An arginine on one helix of the target, a four-helix bundle protein from Bacteria candidate phyla, meets several residues of a nanobody's CDR3 loop. Around it lies a surface of charged side chains interspersed with leucines.

Target sequence: MAIRPYSLGDRGVNSELRIYRLAVDIGELSWEEVQGWENFAKWTIGKQLVESADGISATMMEGYYRNQPGDKRKFFQYALSSAKETELWCWKAQNRKIMSPEKYSTIKDLINDLLPQLVNFIKSIH

Starting nanobody: QVQLQESGGGLVQAGGSLRLSCAASGRTDSIKRMGWFRQAPGKEREFVATILLRSGYTYYTDSVKGRFTISRDNAKNTVYLQMNSLKPDDTAVYYCAASNELVVFYPTPDDFDYWGQGTQVTVSS

Predicted structure:
Amino acid sequence: MAIRPYSLGDRGVNSELRIYRLAVDIGELSWEEVQGWENFAKWTIGKQLVESADGISATMMEGYYRNQPGDKRKFFQYALSSAKETELWCWKAQNRKIMSPEKYSTIKDLINDLLPQLVNFIKSIH
Amino acid sequence: QVQLQESGGGLVQAGGSLRLSCAASGRTDSIKRMGWFRQAPGKEREFVATILLRSGYTYYTDSVKGRFTISRDNAKNTVYLQMNSLKPDDTAVYYCAASNELVVFYPTPDDFDYWGQGTQVTVSS
């Protein structure tokens, strides 16, 4: 049973909530996938994948509560880097035939939807 | 613009089956997911199932897992909801919904851009 994501607030439609929901979904899809892997893969590439995928939303949460624009921008830039790292781990997992093409395509589609929105959000931080 | 047309609702005995269809027309090339919501009298519209059209990834509310199956036919721009082992609690108006966005878990009605008119499903005991 999937656990409800932690909310940044009660609002459902602003761009900050949207990129955060995408990040949470990437984390949950990665967790769901890695749980089914055999132990060697789970403890090596799986650990890296889950850490980078969950790191996207975790660093966004940290940046959301920063008051200084420079600090806020820095944490959202870390989230951007974590998203790119997540794609790399997924690509490796597919190439090693640990992750199915369907799951890889699902996670990659979410990352490709997230990245431009995240870049635009970082640019908007004054 | 996108239009959604549901079909396949009706009256069925408990334990029976129905298959709903939803055909999308118009500017369908930007749609990334489709799904089903339902609304029983006096209740809020609740999520049932979604499918991501490109990857085929499916997501279900817990109460329908193992009984309902969502599927797609991209050539026809159509999704289906196969409903088996129907219970009186499944009685509702079922709405087809579509979105240009890929939010996967815990969908709400606000996450969807396009809606059908709904089709009644009534499950008698």

All structures and outcomes here come from computation, and real binding may differ. Numbering runs sequentially along each chain rather than following an antibody scheme.

The arginine is the target's Arg21. The binder's CDR3 covers it and the neighboring Asp25, while CDR2 reaches the target's Thr106 and Asp109. Each variant makes one swap in the binder and is compared with the working design, the best so far.

Judged against the starting design, the Arg54Asn variant's predicted hold on the target is firmer. In CDR2, Arg54 packs against the target's Asp109 and forms a salt bridge with it; Asn54 makes a hydrogen bond instead. A short polar side chain may cost less to hold in place than a long, flexible one. Asn54 enters the working design.

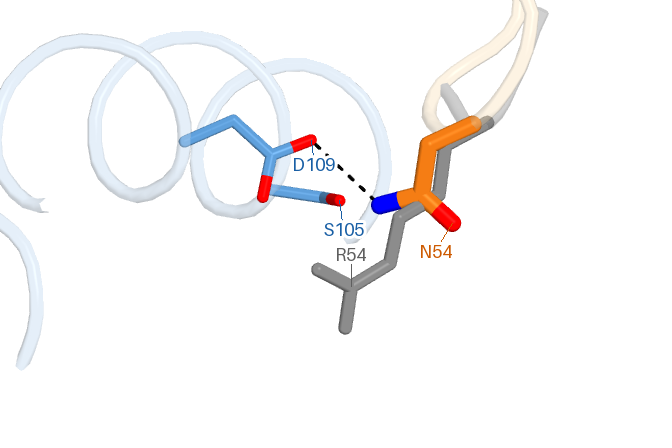
Arg54Asn beside the target's Ser105 and Asp109, with the old side chain gray, the new one orange and target residues blue. These views use one predicted model apiece and draw its polar contacts as dashes; the text follows the consensus of the predictions, so the two can differ.

The Ser55Gln variant's modelled binding is greatly impaired. Ser55 nestles against the target's Ser105 and Thr106, hydrogen-bonding to the latter. The longer glutamine bonds to Asp109 instead, while the binder's Asn54 loses its own bond there and Lys32 loses its salt bridge to the target's Asp113. Despite new CDR3 contacts, the extra length seems to unsettle the neighbors.

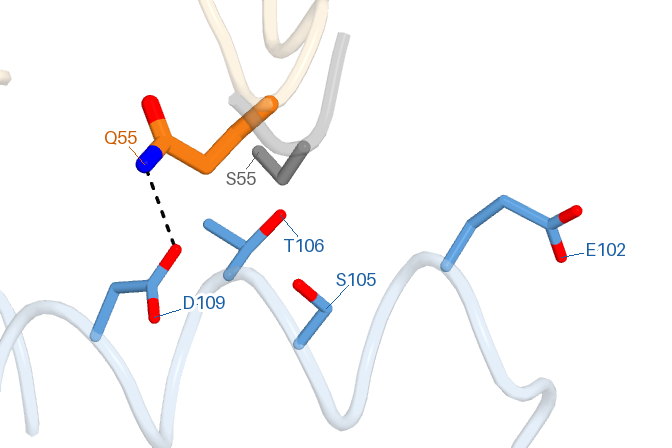
Ser55Gln with the target's Glu102, Ser105, Thr106 and Asp109.

Changing the binder by Glu101Asp has no net effect on predicted binding. Either acid at this CDR3 position rests against the target's Arg18 and pairs with its charge, so length appears to matter little. The working design keeps Glu101.

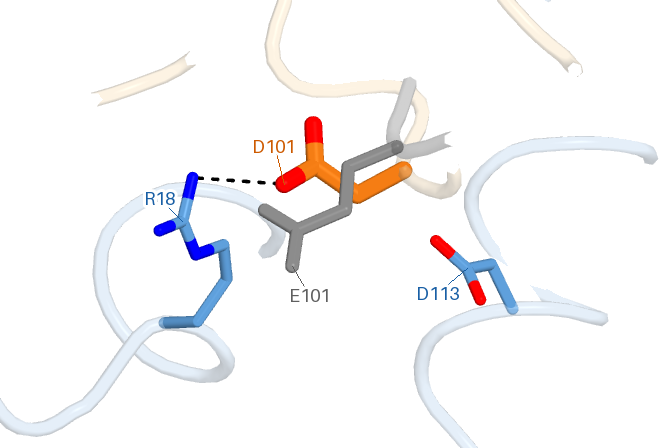
Glu101Asp with the target's Arg18 and Asp113.

Phe105His is expected to weaken the complex severely. The CDR3 phenylalanine lies against the target's Ala2, Asp25, Glu28 and Leu29. Histidine retains part of that packing and adds hydrogen bonds to Asp25 and Glu32, but these apparently cannot replace a larger, nonpolar ring.

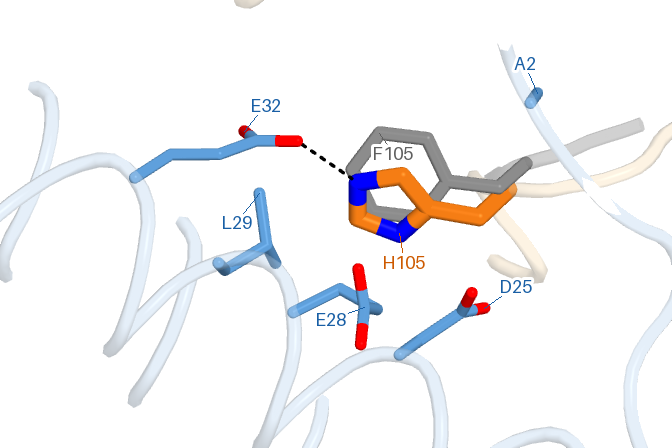
Phe105His among the target's Ala2, Asp25, Glu28, Leu29 and Glu32.

For Phe105Lys, the prediction is that binding is sharply down. The binder shifts, and the lysine leaves the ring's patch for hydrogen bonds with the target's Ser105 and Thr106 and a salt bridge with Asp109. The binder's Tyr57 also comes away from the target's Leu29 and Glu32, suggesting that the ring helps fix the whole pose.

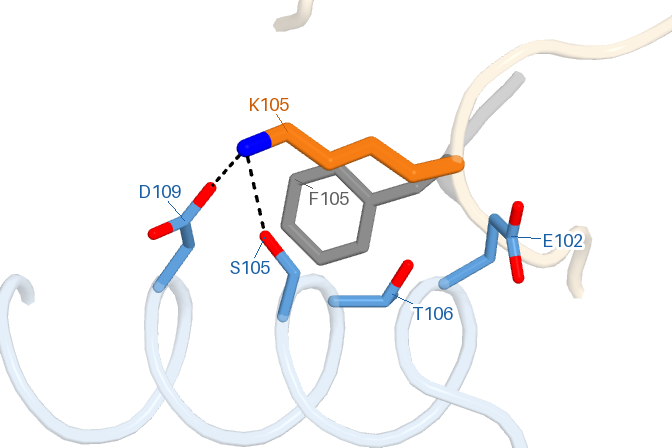
Phe105Lys with the target's Glu102, Ser105, Thr106 and Asp109, the old binder overlaid on the new pose.

Variant Leu52Pro has much lower computed affinity than the working design. Leu52, in CDR2, only grazes the target's Thr106 and Leu110, yet with proline no reliable binding arrangement emerges. Such light contact explains little; the leucine may instead support the loop's shape.

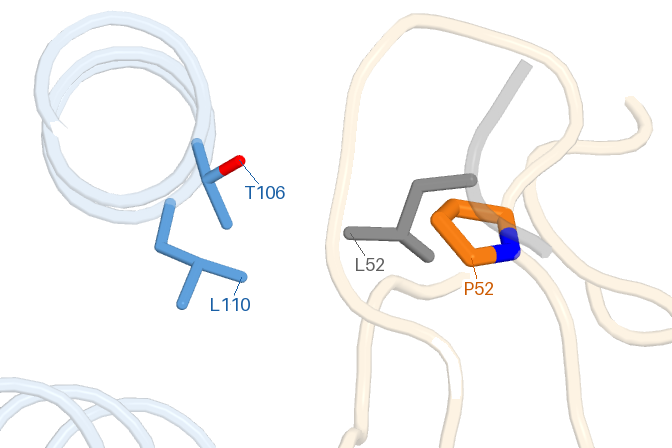
Leu52Pro near the target's Thr106 and Leu110.

Against the working design, the Val104Tyr variant's predicted grip is far looser. Val104, in CDR3, sits against the target's Leu110 and hydrogen-bonds to Asp25 through its backbone. With tyrosine the binder's placement becomes uncertain, perhaps because the ring is too bulky for this spot.

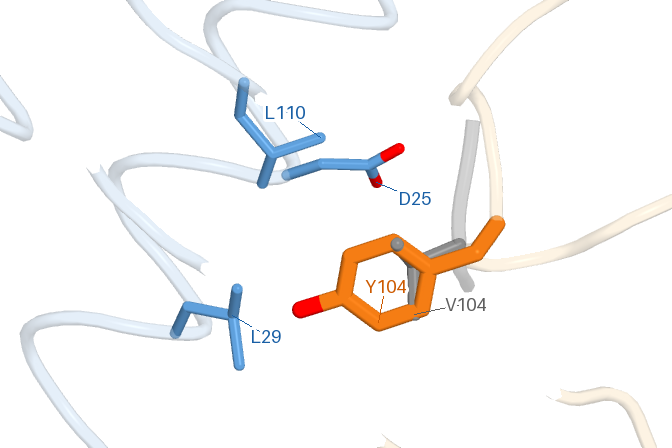
Val104Tyr with the target's Asp25, Leu29 and Leu110.

In the Val103Phe variant, modelled binding is improved. The valine touches only the target's Arg21, whereas phenylalanine spreads across Arg18, Arg21 and Leu22. Arginine offers a hydrocarbon stem and a flat, positive tip, both good partners for an aromatic ring, which may explain the gain. Phe103 joins Asn54 in the working design.

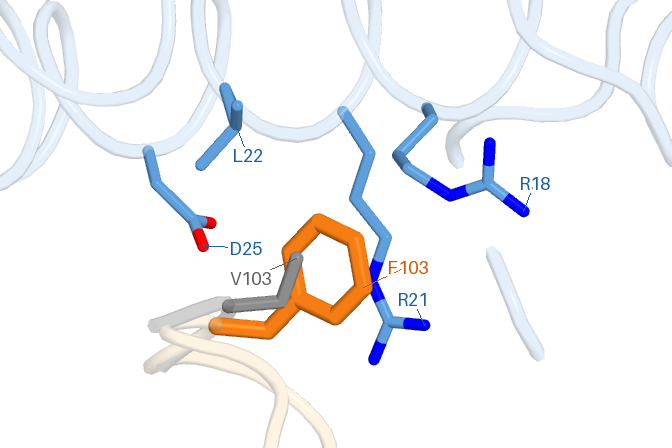
Val103Phe with the target's Arg18, Arg21, Leu22 and Asp25.

The swap Phe105Asp brings a large predicted impairment. The ring that covers the target's Asp25, Glu28 and Leu29 is gone, and the binder finds no dependable pose. As with histidine and lysine, losing nonpolar surface is the likely problem, and aspartate may also be repelled by the nearby acids.

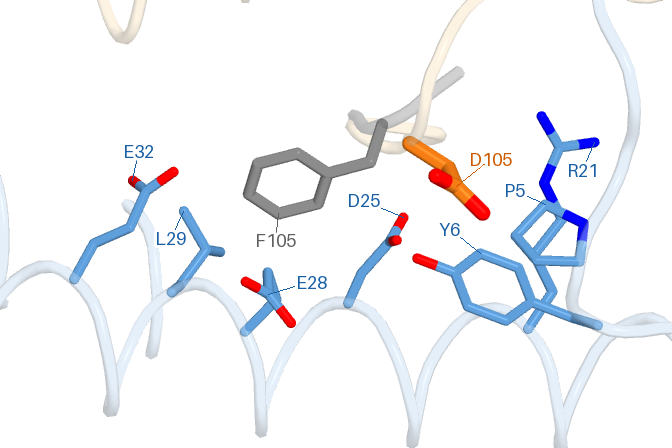
Phe105Asp overlaid on the earlier design's pose, with the target's Pro5, Tyr6, Arg21, Asp25, Glu28, Leu29 and Glu32.

Tyr106His is expected to leave the complex about as strong as before. In the working design this CDR3 tyrosine leans on the target's Pro5, and histidine leans on Ile3 and Arg4 instead. The target's N-terminal loop seems to accommodate either ring. Tyr106 stays.

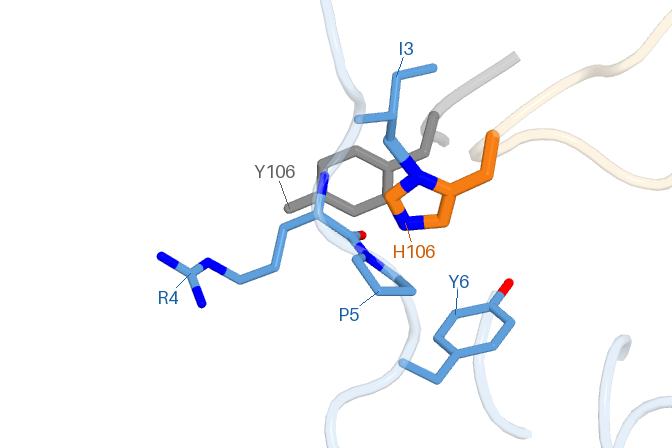
Tyr106His beside the target's Ile3, Arg4, Pro5 and Tyr6.

The computed call for Tyr57Gly is a steep drop in binding. This CDR2 tyrosine spans the target's Leu29, Lys103 and Thr106 and hydrogen-bonds to Glu32. Glycine removes the entire side chain and makes the backbone more flexible, and either change could explain why no convincing pose remains.

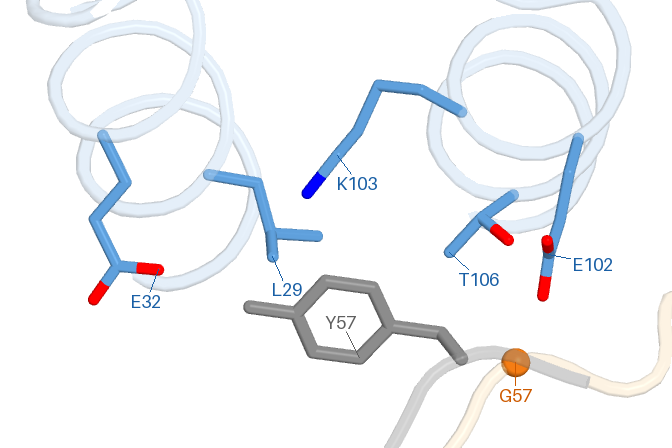
Tyr57Gly with the target's Leu29, Glu32, Glu102, Lys103 and Thr106.

Variant Phe103Asp falls far below the working design in predicted affinity. Aspartate forms salt bridges with the target's Arg18 and Arg21, but gives up the ring's packing on them and on Leu22. It also brings a negative charge close to the target's Asp25. Repulsion and lost packing probably outweigh the new pairings.

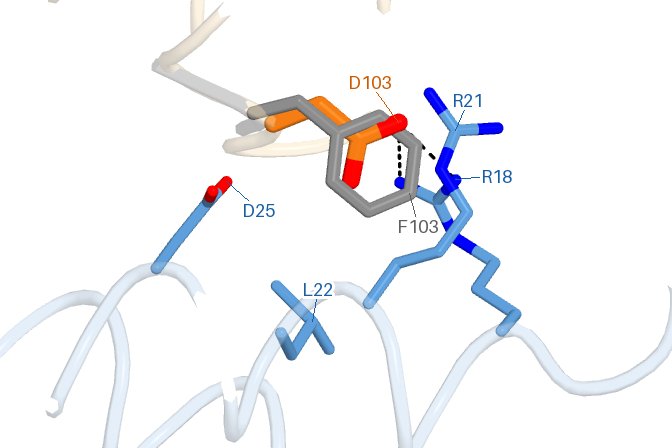
Phe103Asp with the target's Arg18, Arg21, Leu22 and Asp25.

Compared with the working design, the Leu52Ile variant's modelled hold is much looser. Leucine brushes the target's Thr106 and Leu110, and isoleucine brushes only Thr106, a difference too small to account for the result. Together with the proline swap, this suggests that leucine's particular shape matters to CDR2.

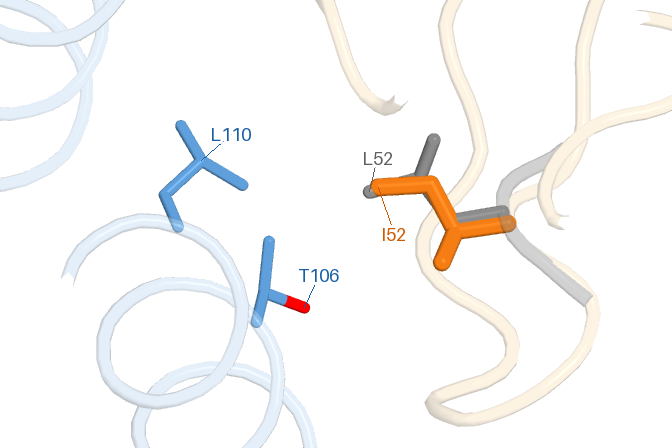
Leu52Ile near the target's Thr106 and Leu110.

Predicted binding is heavily impaired in the Asp111Pro variant. In the working design, Asp111 of CDR3 forms salt bridges with the target's Arg4 and Arg21; with proline, the binder has no well-defined placement. The swap both removes a charge and constrains the backbone, so either could be responsible.

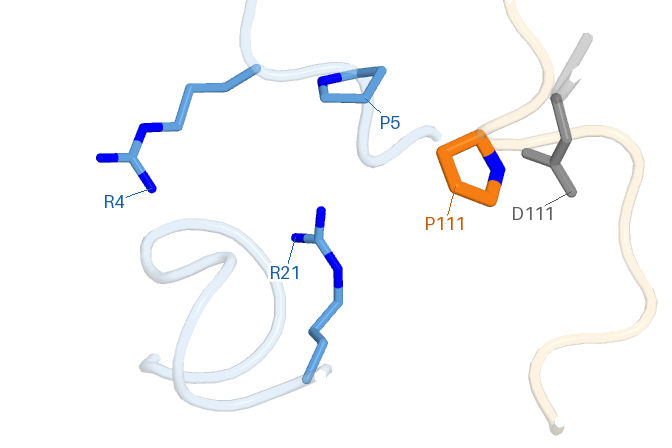
Asp111Pro with the target's Arg4, Pro5 and Arg21.

When the binder is changed by Arg33Val, the predicted result is enhanced binding. Neither side chain at this CDR1 position touches the target consistently. Elsewhere, the binder's Val104 gains packing on the target's Leu29, while Phe103 lets go of Arg18 and Leu22. The contacts give no clear explanation, though CDR3 may be settling differently. Val33 is carried forward.

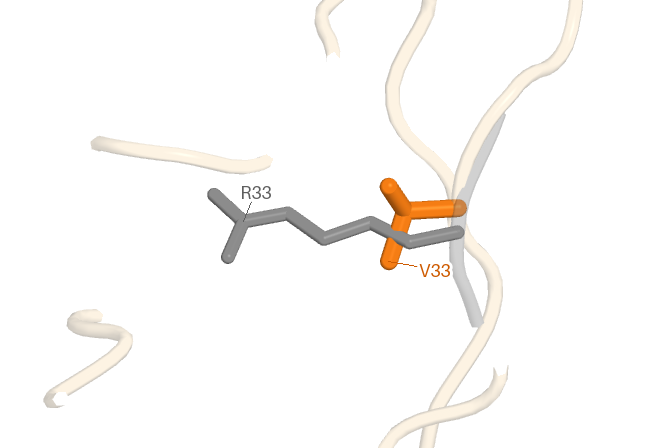
Arg33Val, with no target residue near enough to be drawn.

Phe103Glu is expected to weaken the complex greatly. The ring, now resting on the target's Arg21 alone, gives way to an acid that pairs with Arg18 and Arg21 but sits near Asp25. The binder's Phe105 also loses its backbone hydrogen bond to Arg21. The extra length apparently does not solve the problems seen with aspartate.

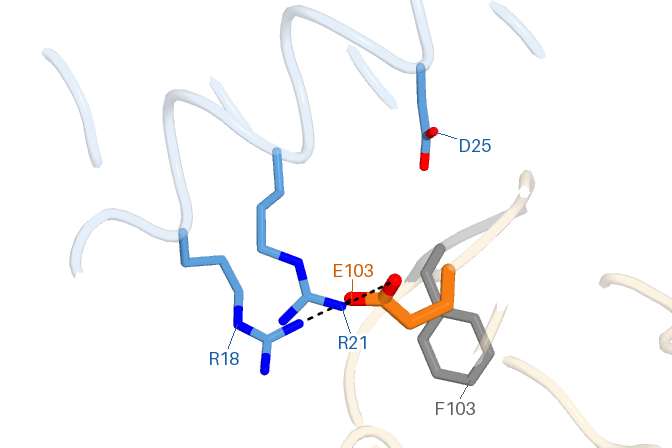
Phe103Glu with the target's Arg18, Arg21 and Asp25.

The best design overall combines Arg33Val, Arg54Asn and Val103Phe. It is predicted to bind far better than the starting nanobody, and its interface is modelled with confidence.

Final nanobody: QVQLQESGGGLVQAGGSLRLSCAASGRTDSIKVMGWFRQAPGKEREFVATILLNSGYTYYTDSVKGRFTISRDNAKNTVYLQMNSLKPDDTAVYYCAASNELFVFYPTPDDFDYWGQGTQVTVSS

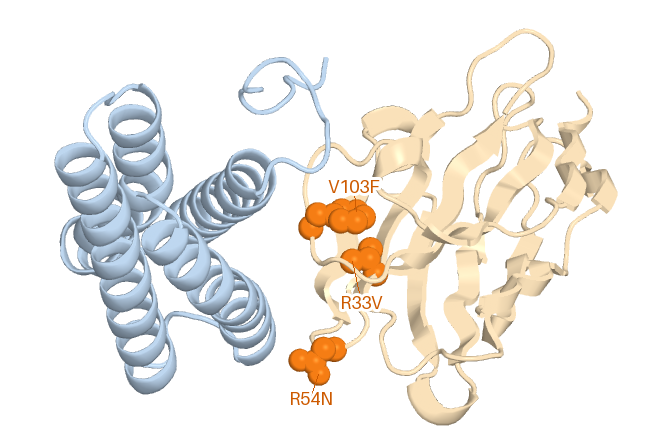
The final complex, with the target pale blue, the binder pale orange and the side chains that differ from the start as orange spheres.

For this target, the predictions favor a CDR3 that lays nonpolar side chains across a charged surface: phenylalanine at 103 on the target's Arg21, a compact valine at 104 against Leu29 and Leu110, and phenylalanine at 105 over Asp25, Glu28 and Leu29. The binder's Asp111 is worth keeping as a partner for Arg21. In CDR2, they favor leucine at 52, asparagine at 54 facing the target's Asp109, a small serine at 55 against Thr106, and tyrosine at 57 reaching Glu32. Valine is preferred to arginine at 33, while 101 tolerates either acid and 106 either tyrosine or histidine.

The predictions argue against acids at 103, polar or charged replacements at 105, the larger side chains tried at 55 and 104, glycine at 57, isoleucine at 52, and proline at 52 or 111. Above all, they discourage trading a well-packed ring for new salt bridges or hydrogen bonds.